# Point mutations in a minibinder against a bacterial DUF541 domain-containing protein

The target is a bacterial DUF541 domain-containing protein, modelled with this sequence: MKRYLHSFLAAAALAAATVSAGTSACAAGYDDHEALQGAKEVKVAFDITAGEAKALLGRLNIIDETRRSLIEQGVTPHFILSFRGPATKLVQTDVSKIKPEDRETAIKIAAKLKEMRNAKGVENLEQCAVAVREQGTRAEDVVPSVKVVGNAWISLMAYQNRGYAYIAP

The starting design is a 69-residue minibinder: MSQLVLDRFFMLKVLSDDMTEDQVAKAIRRNLKTDEDYESLYQLMKENRGELSPAMIAAVERAYRERVG

The predicted pose of the binder on its target:
Amino acid sequence: MKRYLHSFLAAAALAAATVSAGTSACAAGYDDHEALQGAKEVKVAFDITAGEAKALLGRLNIIDETRRSLIEQGVTPHFILSFRGPATKLVQTDVSKIKPEDRETAIKIAAKLKEMRNAKGVENLEQCAVAVREQGTRAEDVVPSVKVVGNAWISLMAYQNRGYAYIAP
Amino acid sequence: MSQLVLDRFFMLKVLSDDMTEDQVAKAIRRNLKTDEDYESLYQLMKENRGELSPAMIAAVERAYRERVG
């Protein structure tokens, strides 16, 4: 079978892979089965501090890709996104607090967070109130998709104590 | 029209479905300072009215009326 697939699949292998791709997470290449060990779910608290606008947007896109990849591999994600430190200015609506050259990307970040709030496997989007004070933003200006919590360190500790993995992206 | 007004408009346009009229109005007041800024925002609202949430339309109209009459 392998030798016949190799001989005929210069054209046909792509068709077979595309037909089954919707139901097979690994049809196109790499998988994570060894690390997952048949897990039905994963729980992660992401500690997000990136203060450079393109970097922050890129990290959110990779977190979202990771979410989709887990689902495609039959694993239910439980993601907490915790914003603190320099990321704080980029997840709020007062554009005067954002460098002019970063504002277009910040609008894309706001749109991405609106989408992710409703995505399967995203449990919470959280903004540290301590970071709001330290960065000079306002709690009432945090984007609507993200709720303000008292202290991101307390939130991160509490999630980790309940078995959430910790990732600083 | 200033870049700040344009940037504020598109930020609020993206988010206003999830905001109340009062939240949008408050955000407007914190970010825009001059009568010219409010006039520019009002013109953007009129030009884009069909794509805006009711809360955003109402907030811009209220802010303009209260500022420049």

All structures and outcomes here are computed predictions rather than measurements, and real binding may differ.

Variant 1. Mutating D to Q at position 17 of the binder is predicted to be harmful relative to the starting design, which serves as the reference until a variant improves on it. D17 lies in the loop after the first helix and forms a salt bridge with target K114, whereas the neutral glutamine only grazes that lysine. Binder D18 picks up a salt bridge to K114 instead, apparently without making up for the loss.

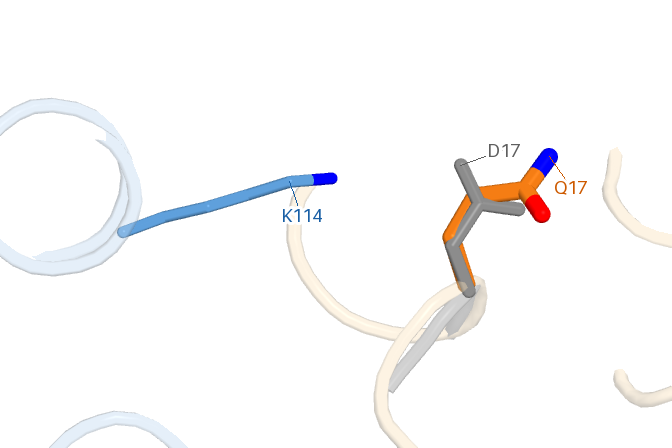
D to Q at binder position 17, with the old side chain in gray, the new one in orange and target K114 in blue. In every panel, a dashed line is a polar contact in that particular model; the discussion ignores those that don't recur across predictions.

Variant 2. The mutation M to R at position 11, in the first helix, is predicted to be severely damaging. In the reference, M11 rests on a largely nonpolar patch made of target T93, V95, A106, I107 and A110. With arginine, the binder cannot be placed reliably on the target, so no new contacts can be described. A likely cause is the cost of burying a charge against this surface.

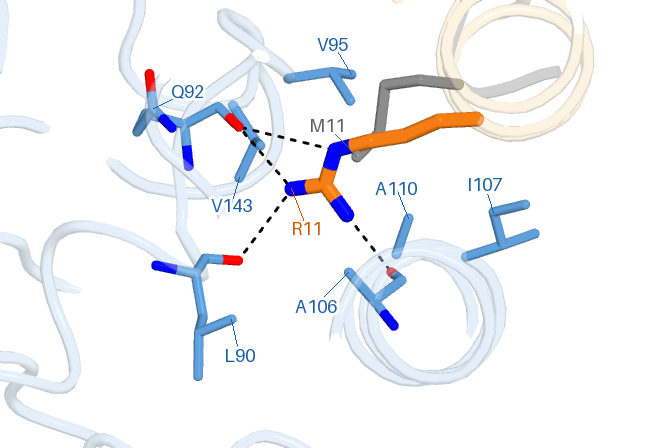
M to R at binder position 11, shown with target L90, Q92, V95, A106, I107, A110 and V143.

Variant 3. Near the start of the first helix, L to K at position 4 is predicted to be harmful. The leucine lies against target V95 and S96, while the lysine makes no lasting contact with the target. The charged side chain probably prefers solvent, giving up the nonpolar packing at this end of the helix.

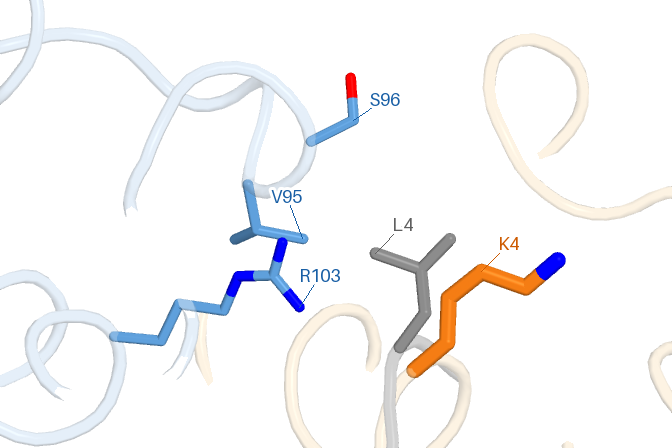
L to K at binder position 4, shown with target V95, S96 and R103.

Variant 4. Changing M to V at position 11 is predicted to be very harmful, and the reference is retained. The modelled complex is too uncertain to assign contacts to the valine. Valine is nonpolar but short and branched near the backbone, so it probably cannot span the target patch from T93 to A110 as methionine does. It is also generally less favorable in a helix.

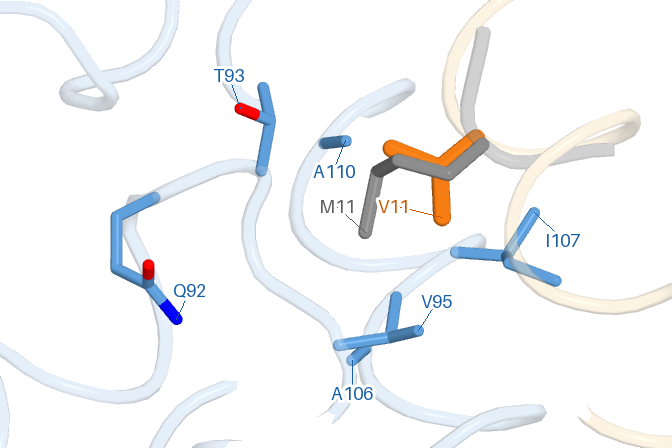
M to V at binder position 11, shown with target Q92, T93, V95, A106, I107 and A110.

Variant 5. In the second helix, R to K at position 30 is predicted to be tolerated, with no gain that would change the reference. The arginine forms salt bridges with target E140 and D141 and lies against the similarly charged target R138. Lysine keeps the bridge to D141, stays near R138 and adds contact with target D94. A positive side chain paired with D141 therefore seems adequate here.

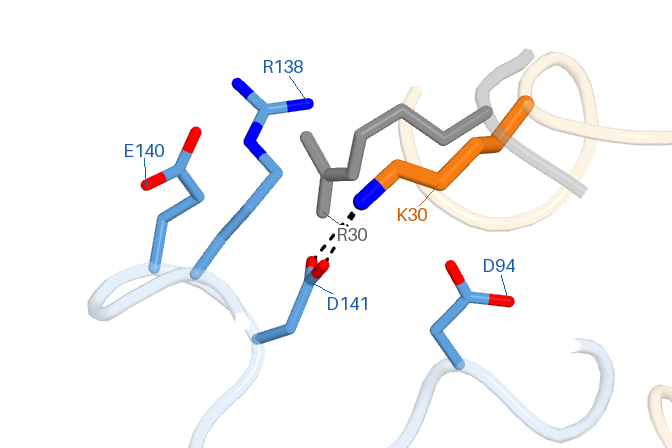
R to K at binder position 30, shown with target D94, R138, E140 and D141.

Variant 6. The mutation K to F at position 26, also in the second helix, is predicted to be harmless but of no benefit, and it is not kept. The lysine only brushes target E140, and the phenylalanine finds no stable partner on the target. Binder R8 gains contact with target V95, with no evident effect on the outcome.

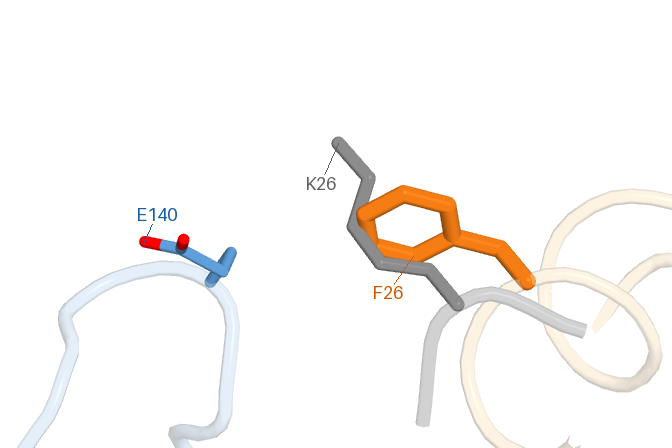
K to F at binder position 26, shown with target E140.

Variant 7. Changing K to N at position 26 is predicted to be advantageous, and this variant becomes the reference. Asparagine gives up the marginal contact with target E140 and forms no consistent new one. Elsewhere, binder D18 comes to rest against target K114, and binder R30 loses its salt bridge with E140. These shifts do not clearly explain the gain. Nor does removal of the positive charge alone, since phenylalanine removes it too.

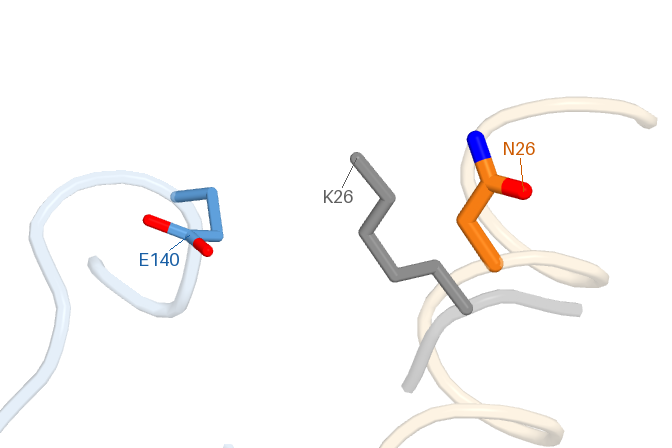
K to N at binder position 26, shown with target E140.

Variant 8. Against the reference that now carries N26, M to I at position 11 is predicted to be highly damaging. Isoleucine still meets target V95, I107 and A110 but no longer reaches T93 or A106, and binder D18 loses its contact with target K114. Together with the arginine and valine results, this suggests that the site needs a side chain that is long and flexible as well as nonpolar.

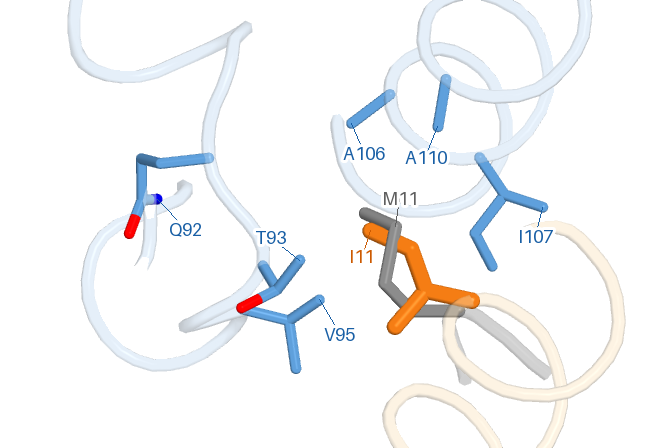
M to I at binder position 11, shown with target Q92, T93, V95, A106, I107 and A110.

Variant 9. Toward the end of the first helix, V to W at position 14 is predicted to be very harmful. Both residues contact target A111 and make a backbone hydrogen bond to target K114, so their own contacts do not account for the difference. Binder M11, however, loses its contact with target A110. The bulky indole may keep the helix from seating closely against the target.

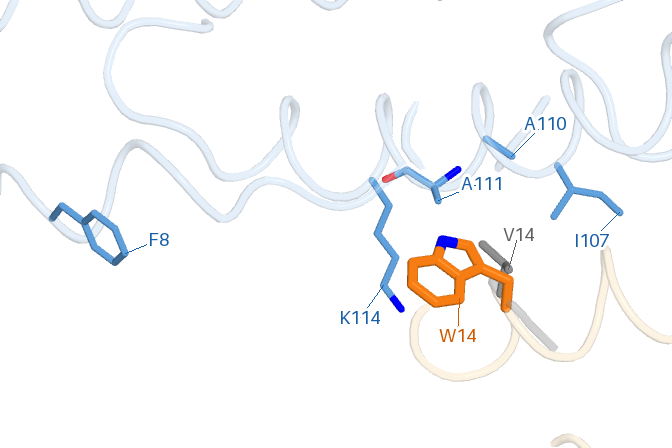
V to W at binder position 14, shown with target F8, I107, A110, A111 and K114.

Variant 10. The mutation D to Q at position 17, this time alongside N26, is predicted to be damaging. As in variant 1, the salt bridge with target K114 gives way to a glancing contact. Glutamine can form hydrogen bonds but offers lysine no opposite charge, and the same result in both backgrounds supports a role for the acidic group.

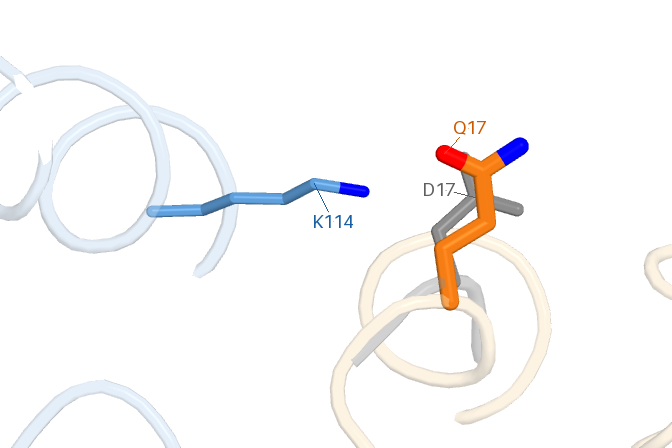
D to Q at binder position 17, shown with target K114.

Variant 11. In the second helix, N to E at position 31 is predicted to be tolerated, leaving the reference in place. The asparagine sits just within reach of target D94 and R138. Glutamate makes fuller contact with D94 but brings its negative charge close to both D94 and target D141, and binder L15 loses contact with target V143. The added packing and these costs may roughly cancel.

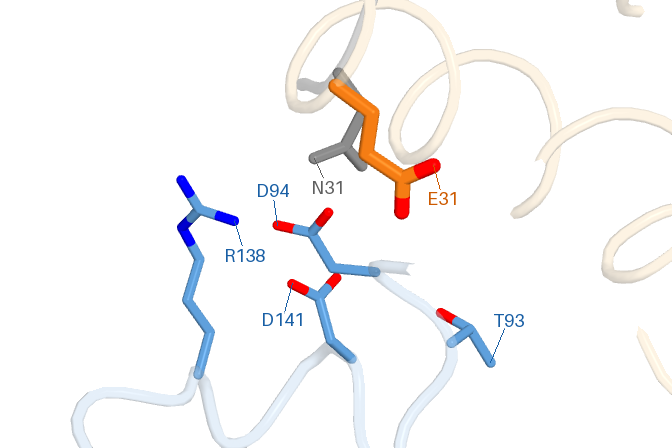
N to E at binder position 31, shown with target T93, D94, R138 and D141.

Variant 12. Mutating N to S at position 31 is predicted to be harmless, without any advantage, and is not carried forward. The smaller serine lacks the faint contacts with target D94 and R138 and makes no persistent ones of its own. Since asparagine, glutamate and serine fare alike, this position appears to contribute little to the interface.

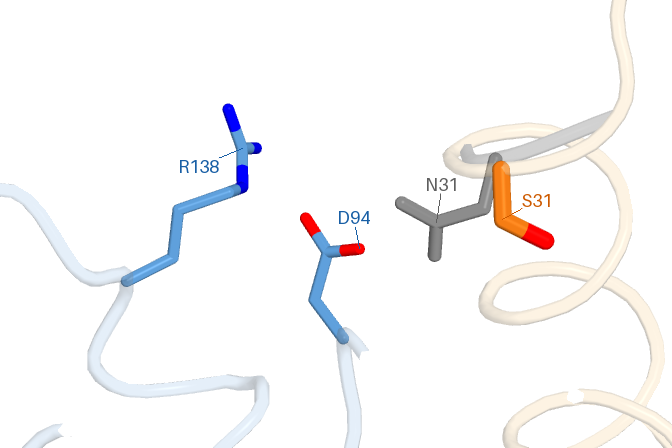
N to S at binder position 31, shown with target D94 and R138.

Variant 13. The mutation V to F at position 14 is predicted to be severely damaging. The backbone hydrogen bond to target K114 survives, but the ring lies against target I107, whereas valine meets target A111. Further along the helix, binder D7 loses contact with target V95. Both aromatic replacements thus disturb another residue of the first helix, which suggests that there is room here only for a compact side chain.

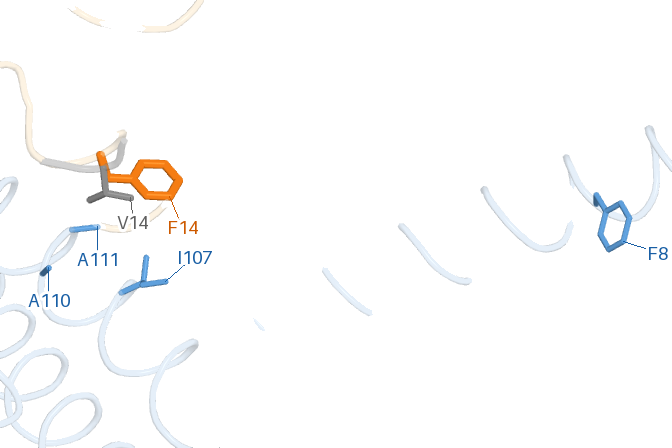
V to F at binder position 14, shown with target F8, I107, A110 and A111.

Variant 14. In the third helix, E to D at position 51 is predicted to be neutral, and the reference stands. Neither residue engages the target consistently. The mutation shortens the side chain while keeping its charge, and the lack of effect fits a position outside the binding surface.

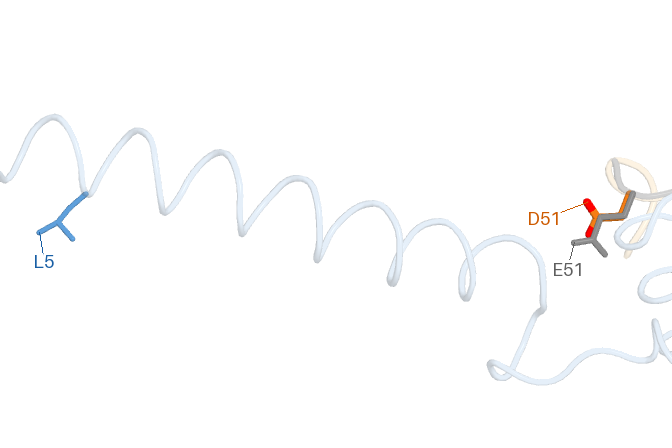
E to D at binder position 51, shown with target L5.

Variant 15. At the end of the first helix, L to V at position 15 is predicted to be helpful, and it joins N26 in a new reference. Leucine contacts target A110, V143 and P144, while valine keeps P144 and trades the others for target T93. Contact with target K114 also shifts, as binder D17 adds packing to its salt bridge and binder D18 draws away. The shorter side chain may let the helix end and the adjoining loop settle more snugly.

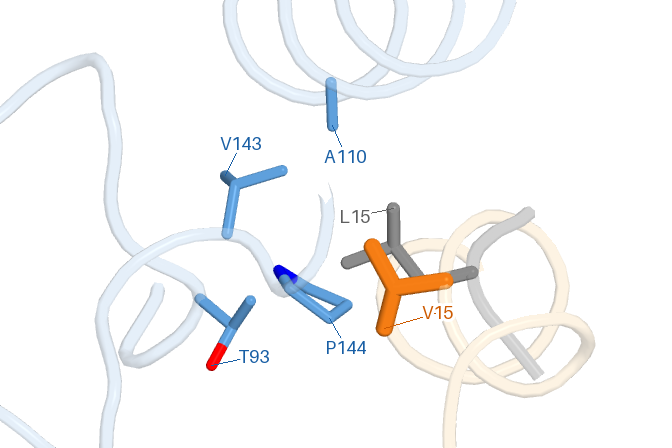
L to V at binder position 15, shown with target T93, A110, V143 and P144.

Variant 16. In the adjoining loop, D to E at position 18 is predicted to be tolerated, with no net improvement, and it is not adopted. Aspartate contacts target P144, and the longer glutamate also reaches target K114 and S145. Binder D17 in turn loses its packing against K114, so the neighboring acids may simply be competing for the same lysine.

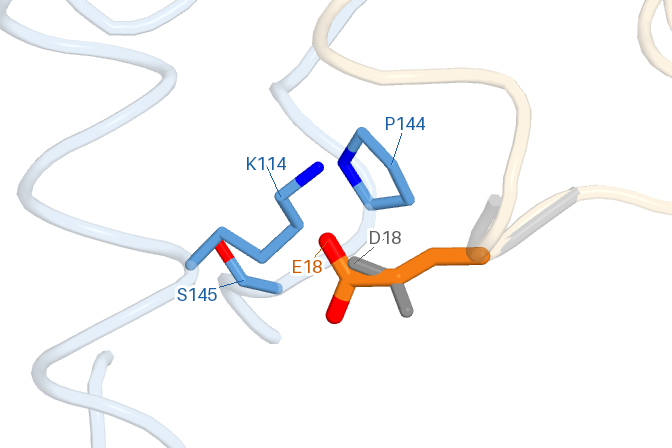
D to E at binder position 18, shown with target K114, P144 and S145.

The best design overall is variant 15, which combines K to N at position 26 with L to V at position 15. It is predicted to be far better than the starting design, and its interface is modelled with confidence.

Its sequence is: MSQLVLDRFFMLKVVSDDMTEDQVANAIRRNLKTDEDYESLYQLMKENRGELSPAMIAAVERAYRERVG

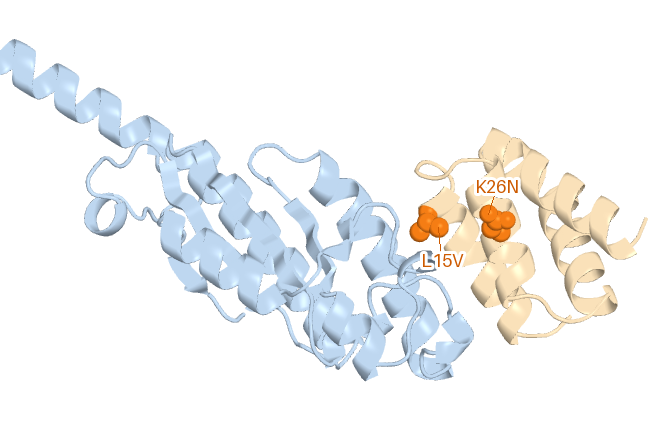
The final complex, with the target in pale blue, the binder in pale orange and the side chains that differ from the start as orange spheres.

The predictions favor a binder that lays one helix closely along the target's largely nonpolar surface around V95, A106, I107, A110 and A111. Binder M11 is central, and its long, unbranched, nonpolar side chain is strongly preferred to arginine, valine or isoleucine. On either side, the favored residues are a nonpolar leucine at position 4 and compact valines at positions 14 and 15. Binder V15, D18 and M19 extend the interface around target P144.

Charge pairs border this core. An aspartate at binder position 17 is favored opposite target K114, and either arginine or lysine at binder position 30 pairs with target D141. Binder D7 and R8 form modelled salt bridges with target R103 and D94 respectively, although no variant tests them. Asparagine is preferred at binder position 26 for reasons the contacts leave open, while positions 18, 31 and 51 accept the mutations tried.

The predictions argue most strongly against a charged or beta-branched residue at binder position 11 and an aromatic ring at position 14. They also disfavor lysine at position 4 and loss of the negative charge at position 17.